# Redesigning a minibinder for a family 25 glycosyl hydrolase

The target is a family 25 glycosyl hydrolase from Streptomyces laurentii, or possibly one domain of it.

Target sequence: MLKRAMRVGTTVVLATAATLTLGGPAEAGTGQEICYQAHVQDRGWLPWVCNGAWAGTRGEGKNLEALRVTTNYGEICLRAHRSRYGWDSTEQCAKPGKTVQIGTEGMNVPIEAIEYVERPGGSGGYVFSTAHLRDKGDVPHYRTSTYHTGWNYYARLGTTGEARPMEAVRFNWS

Starting binder: MTNDEREAAMRRQLAEAEELLRGFPDSPEARFLYANIRFILDMFPEMDPETAFEVFQDGYREFMDAIREAARQ

Here is the predicted structure of the unmutated complex.
Amino acid sequence: MLKRAMRVGTTVVLATAATLTLGGPAEAGTGQEICYQAHVQDRGWLPWVCNGAWAGTRGEGKNLEALRVTTNYGEICLRAHRSRYGWDSTEQCAKPGKTVQIGTEGMNVPIEAIEYVERPGGSGGYVFSTAHLRDKGDVPHYRTSTYHTGWNYYARLGTTGEARPMEAVRFNWS
Amino acid sequence: MTNDEREAAMRRQLAEAEELLRGFPDSPEARFLYANIRFILDMFPEMDPETAFEVFQDGYREFMDAIREAARQ
Repeated sequence: MLKRAMRVGTTVVLATAATLTLGGPAEAGTGQEICYQAHVQDRGWLPWVCNGAWAGTRGEGKNLEALRVTTNYGEICLRAHRSRYGWDSTEQCAKPGKTVQIGTEGMNVPIEAIEYVERPGGSGGYVFSTAHLRDKGDVPHYRTSTYHTGWNYYARLGTTGEARPMEAVRFNWS
Repeated sequence: MTNDEREAAMRRQLAEAEELLRGFPDSPEARFLYANIRFILDMFPEMDPETAFEVFQDGYREFMDAIREAARQ
């Protein structure tokens, strides 16, 4: 299965068929992976990237507007804080076989912050992240004092109340 | 504080945290919080130093709180 830049409705040549046959989703125990795709101001959707690679652009002054996320093993729940709209009211939870989106394309609305949590159900591992912020450079996520079952804390990436767009992000499931 | 001083302080704190964590091998919370501050220090050379330092200090405080809670059992 092709992971990067995959479109819904894979090419005729690509067979999940195969059931998935040969290069299917990673098996448990082969390493956890998070993949994500950025929608960037004036660029549209950029190719999918995974684990530690930057999604979006840096040093170009272009806003991250939306992000699609999928995983090969665990579950991650995310919501965006968007300019003018604030925090999304509900989380979007990605897991194997389920791609989700936060933010919106085509509305010229930047994402300013992302809140997320791993939902391990006993799976383990942590998702670390970094963002490139307008006029601030690269910053790490921080964990809030709110935790979930399995002792995972919610993380926040980016800022709120500062009118500061996020330009690029990276996530790593370790 | 200079960036060298920030990094040196965080390295000392991380070393202390690592030693404390050895005393609580069955605390998943402490392990998680340790991994979090280690990540921040590993990435520190690439980041805004004031922000990374502040986030590290908050995480270190949370780690220490988790250790104290584990010790009360």

Every structure and outcome here is a computer prediction of how the two proteins meet, and none is a laboratory measurement.

Step 1. E29N/A35R/F39V/I40K changes the binder's second helix. In the starting design, our baseline, E29 hydrogen-bonds to the target's Y153, A35 rests on Y126, F39 lies against F128 and H141, and I40 touches P140. The modelled interaction gets much weaker, and the binder has no reliable placement. Shrinking a ring and putting charges at nonpolar contacts are plausible causes, but the substitutions cannot be judged separately.

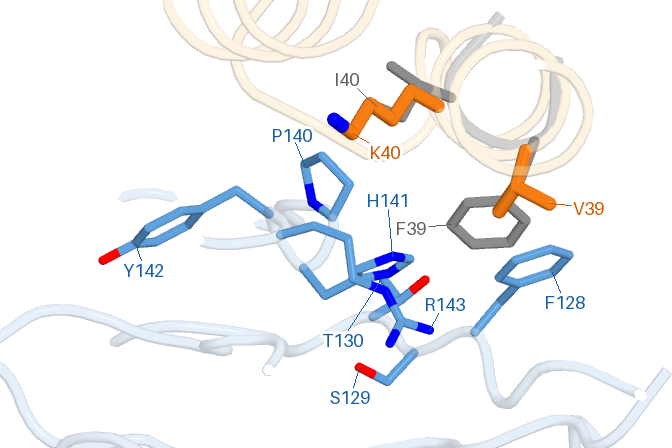
F39V and I40K overlaid on the baseline pose near target F128, P140 and H141, with old side chains gray, new ones orange and target residues blue. In every panel, a dashed line is a polar contact in that particular model; the discussion ignores those that don't recur across predictions.

Step 2. Next comes P28M/F32S/F39D/T51N. The binder's P28 grazes target Y126, F32 sits against Y126, R143 and Y153, and F39 covers F128 and H141. T51, in the third helix, touches target K136 and V139. By the model, this variant is far less likely to bind, and its position is uncertain. Trading both phenylalanines for small polar residues probably removes too much of the surface that meets the target's rings.

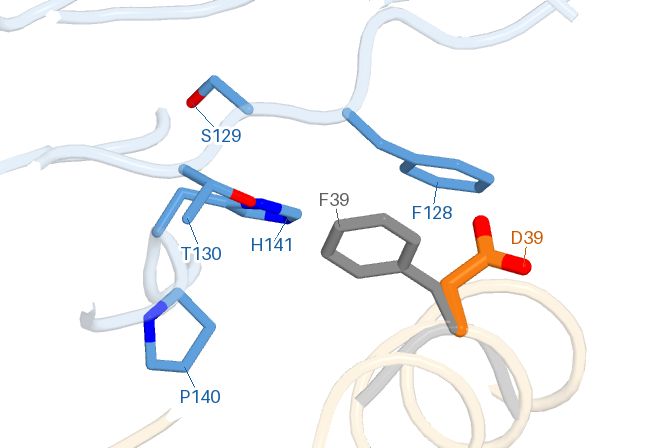
F39D overlaid on the baseline pose, beside target F128, T130 and H141.

Step 3. N36L replaces the binder asparagine that hydrogen-bonds to target H141. The modelled interaction weakens sharply, leaving no dependable pose. Leucine is similar in size but its side chain cannot form hydrogen bonds, so the starting design may rely on polar contact here, or on asparagine's particular shape.

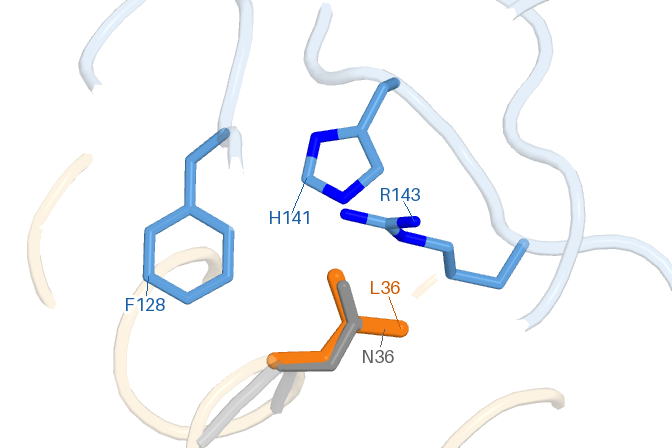
N36L overlaid on the baseline pose, with target F128, H141 and R143.

Step 4. In A35I/F39Y/E46H/T51D, the binder residues replaced are A35 on target Y126, F39 on F128 and H141, E46 in a salt bridge with R170, and T51 on K136 and V139. Binding becomes much less likely, by the model, which cannot settle on an arrangement. Histidine gives up the negative charge facing R170, and branched isoleucine may crowd Y126, though neither is tested alone.

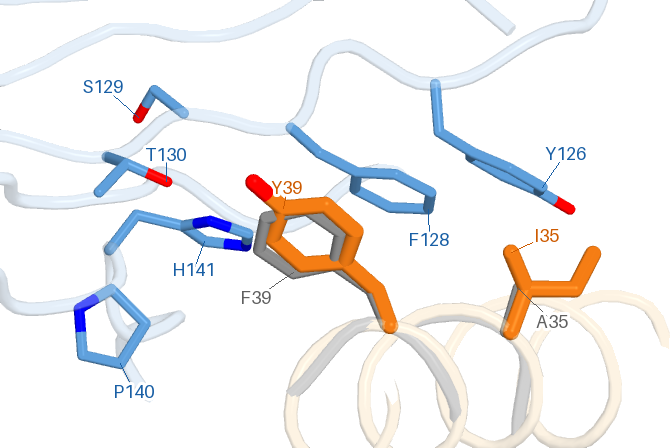
F39Y and A35I overlaid on the baseline pose, near target Y126, F128 and T130.

Step 5. F32Y/A52F adds a hydroxyl to the binder ring lying against target Y126, R143 and Y153, and enlarges a third-helix alanine that just brushes P140. The result is a far weaker modelled interaction with no trustworthy pose. A phenylalanine may not fit so close to P140, but this pair cannot tell us which substitution is responsible.

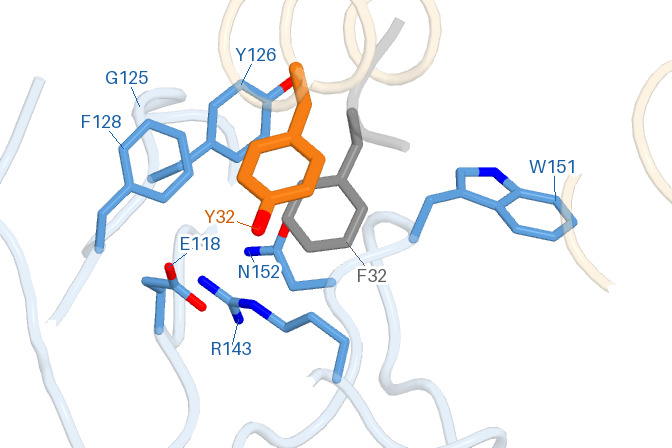
F32Y overlaid on the baseline pose, among target Y126, F128 and R143.

Step 6. N36R returns to the binder's hydrogen-bond partner for target H141. The model rates the variant much less likely to bind and finds no convincing placement. Arginine can donate hydrogen bonds, but it is long and positive, and may be hard to accommodate near target R143 with the binder's present neighboring residues.

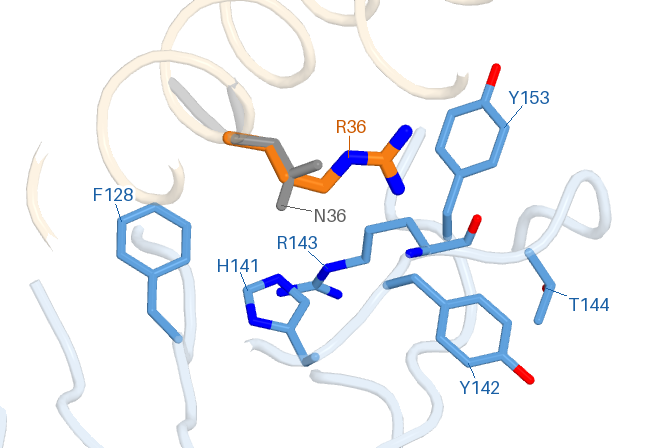
N36R overlaid on the baseline pose, near target H141, Y142 and R143.

Step 7. P28R/F39Y changes the binder proline at the edge of target Y126 and the phenylalanine against F128 and H141. The modelled interaction gets stronger, and both substitutions enter the baseline. Y39 keeps the ring contacts, adds packing on S129, and hydrogen-bonds to T130 and the S129 backbone. R28 only skims Y126 and W151, while binder A35 slips off Y126. The tyrosine looks like the main contributor, since it suits a strand with both aromatic and polar groups, although it is not isolated. Its presence in step 4 suggests that the trouble there came from the accompanying substitutions.

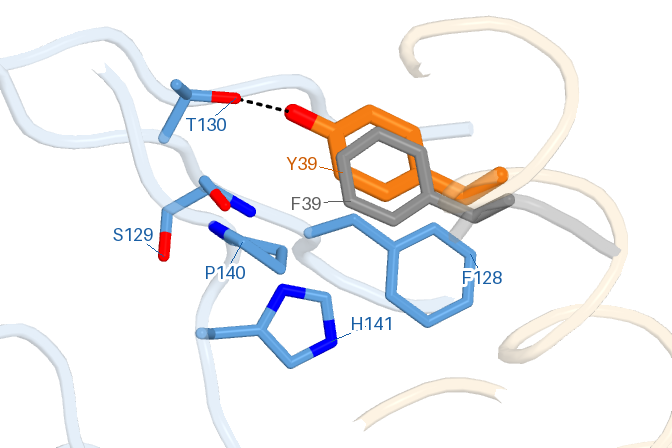
F39Y beside target F128, S129, T130 and H141.

Step 8. F32V/Y39N/M47N/D48H alters both binder rings, which face target Y126 and F128, and the loop after the second helix. There, M47 packs against target T130, D138 and P140, and D48 makes a backbone-to-backbone hydrogen bond with D138. This binder is far less likely to bind, by the model, and has no well-defined position. Losing the rings and the methionine probably strips away too much packing. Histidine could in principle keep the backbone bond, so its role is unclear.

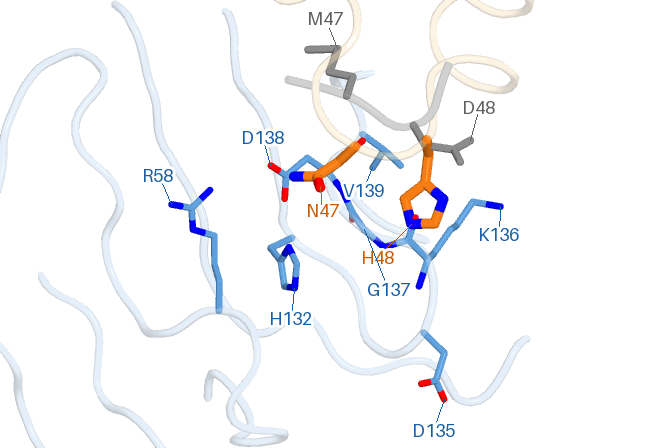
M47N and D48H overlaid on the baseline pose, near target K136, D138 and V139.

Step 9. Now comes E29R/F32R/E46D/M47L. Binder E29 at this point barely reaches target Y153, F32 lies on Y126, R143 and Y153, E46 pairs with R170, and M47 touches T130, D138 and P140. The modelled interaction is much weaker. New hydrogen bonds do form, including R29 to Y153 and R32 to N152, and L47 packs on D138, V139 and P140. However, R32 leaves R143 and Y153, and the shorter D46 loses the salt bridge. Those losses, perhaps with extra positive charge near R143, seem to outweigh the new bonds.

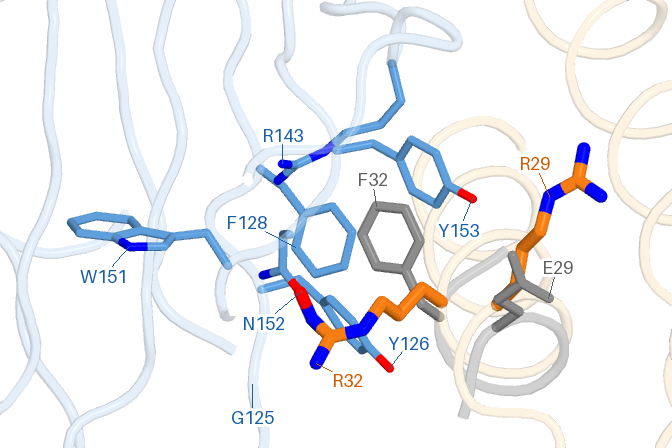
F32R and E29R with target Y126, R143, N152 and Y153.

Step 10. F32K/E46Y/M47V/V55F revisits the binder's ring by target Y126, its salt bridge to R170 and its loop contact with P140. It also changes V55, which sits on P140 and Y142 from the third helix. The modelled interaction stays about level, and the baseline is kept. K32 packs on Y126 and finds a salt bridge with target E118, but lies close to the like-charged R143. Y46 gives up the R170 pairing, V47 stays against P140, and F55 keeps valine's partners. Gains and losses may cancel, and evidently neither a ring at 32 nor an acid at 46 is indispensable.

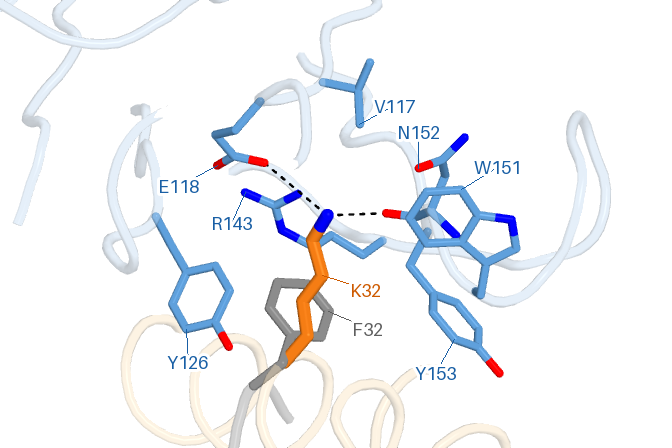
F32K among target E118, Y126, R143 and N152.

Step 11. F32Y/N36R/D42R/M43D runs along the second helix. Binder F32 lies against target Y126, R143 and Y153, and N36 touches F128 and hydrogen-bonds to H141. D42 has no lasting contact, and M43 grazes T130 and R170. By the model, the variant is more likely to bind, and it becomes the baseline. Y32 extends its packing to F128, while R36 lies along F128 and H141 and bonds to the H141 backbone. D43 forms a salt bridge with R170, and R42 only brushes N172. Binder E29 also pairs with target R143, which may make a nearby arginine easier to accept. N36R alone was very costly in step 6, so its effect appears to depend on its surroundings. No single substitution can claim this gain.

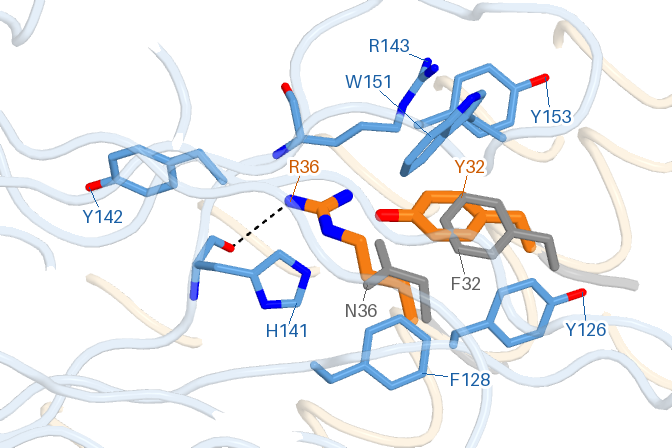
F32Y and N36R against target Y126, F128, H141 and R143.

Step 12. F44Y adds a hydroxyl to a second-helix binder residue with no steady contact with the target. The modelled interaction gets weaker. Y44 stays clear of the target too, so the contacts do not explain the drop.

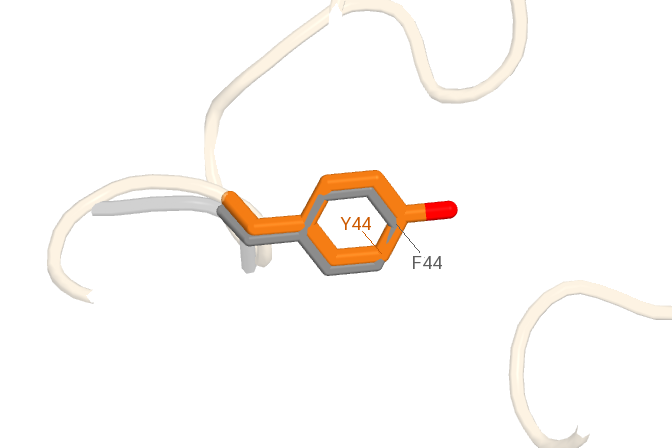
F44Y, with no target residue near enough to draw.

Step 13. F44Y/M47L combines that substitution with a change to the binder's loop methionine, which rests on target D138 and P140. Compared with the baseline, the model finds binding about equally likely, and neither substitution is kept. L47 adds contact with V139, while binder Y39 loses its packing on S129 and its bonds to the target backbone. Leucine seems to offset the cost of F44Y, perhaps by fitting the strand well, but it is never tried alone.

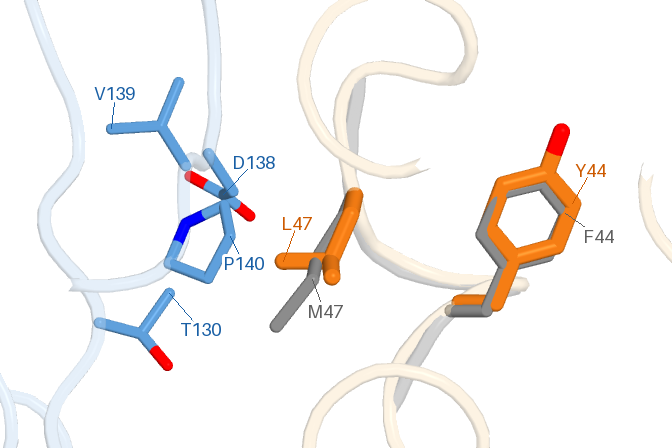
M47L and F44Y, with target T130, D138, V139 and P140.

Step 14. I37G removes a second-helix side chain that makes no persistent contact with the target. The modelled interaction strengthens, and G37 joins the baseline. Glycine makes no contact either, but binder Y32 gains a hydrogen bond to target H141 and E29 packs against R143, while Y39 moves off H141. A small adjustment of the helix could be responsible. Glycine usually destabilizes helices, so this indirect benefit is hard to generalize.

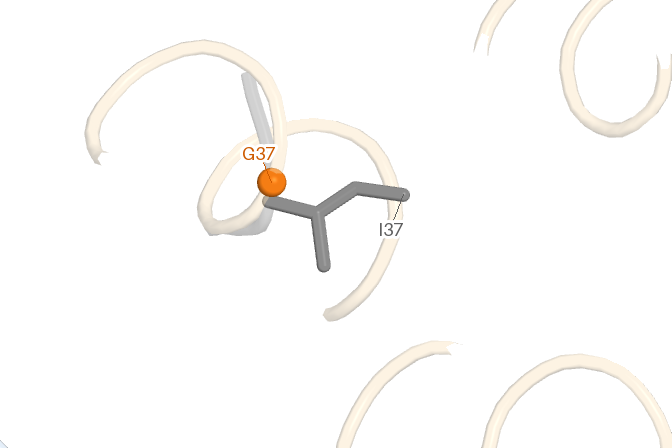
I37G, with no target residue within drawing range.

Step 15. R28N/Y32F/Y39D/D48A changes a set of hydrogen-bonding binder residues. R28 now bonds to and packs on target Y147, Y32 bonds to H141 amid its ring contacts, Y39 covers F128 and bonds to T130, and D48 pairs with D138 through its backbone. The model makes binding far less likely and cannot place the binder reliably. Losing the ring at 39 is a reasonable suspect, since every variant without one fares very poorly, though always alongside other substitutions.

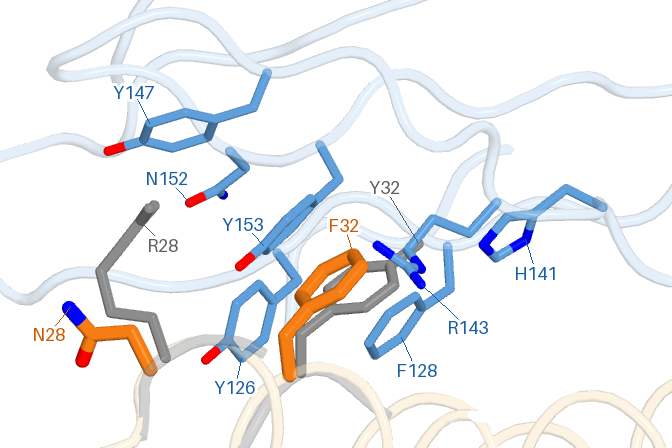
Y32F and R28N overlaid on the baseline pose, near target Y126, H141 and Y147.

The best design overall comes from step 14 and carries P28R/F32Y/N36R/I37G/F39Y/D42R/M43D. By the model, it is far more likely to bind than the starting design, and its interface is predicted with confidence.

Final binder: MTNDEREAAMRRQLAEAEELLRGFPDSREARYLYARGRYILRDFPEMDPETAFEVFQDGYREFMDAIREAARQ

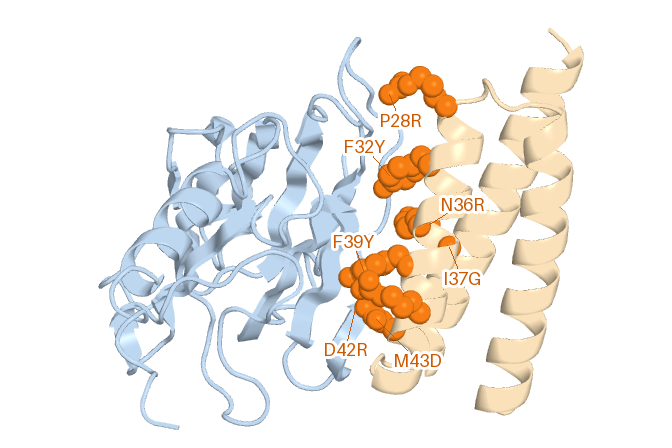
The whole final complex, with the target pale blue, the binder pale orange and side chains that differ from the start as orange spheres.

The predictions favor a helix that lays aromatic side chains across the target's Y126 and F128 and offers hydrogen bonds around them. Tyrosine suits binder position 39, where it reaches T130, and position 32, where it reaches H141. Between them, a small A35 fits against the target's rings, and R36 lies along F128 and H141, though arginine there is favored only in combination with other substitutions. R28 meets target Y147 at one end of this surface.

Acidic side chains are favored opposite the target's arginines: binder E29 and third-helix E62 for R143, and D43 and E46 for R170. Around target P140, the model favors nonpolar packing from binder I40, M47, A52 and V55, with T51 against K136 and V139 and the D48 backbone bonded to D138.

The predictions argue against small or acidic replacements for the rings at binder positions 32 and 39, and against added bulk at 35 or 52, although all of that evidence comes from combined substitutions. N36L and N36R on the starting design, and F44Y on the later one, are unfavorable by themselves. Positions away from the target also deserve testing, since changes at 37 and 44 shift the modelled interaction without touching it.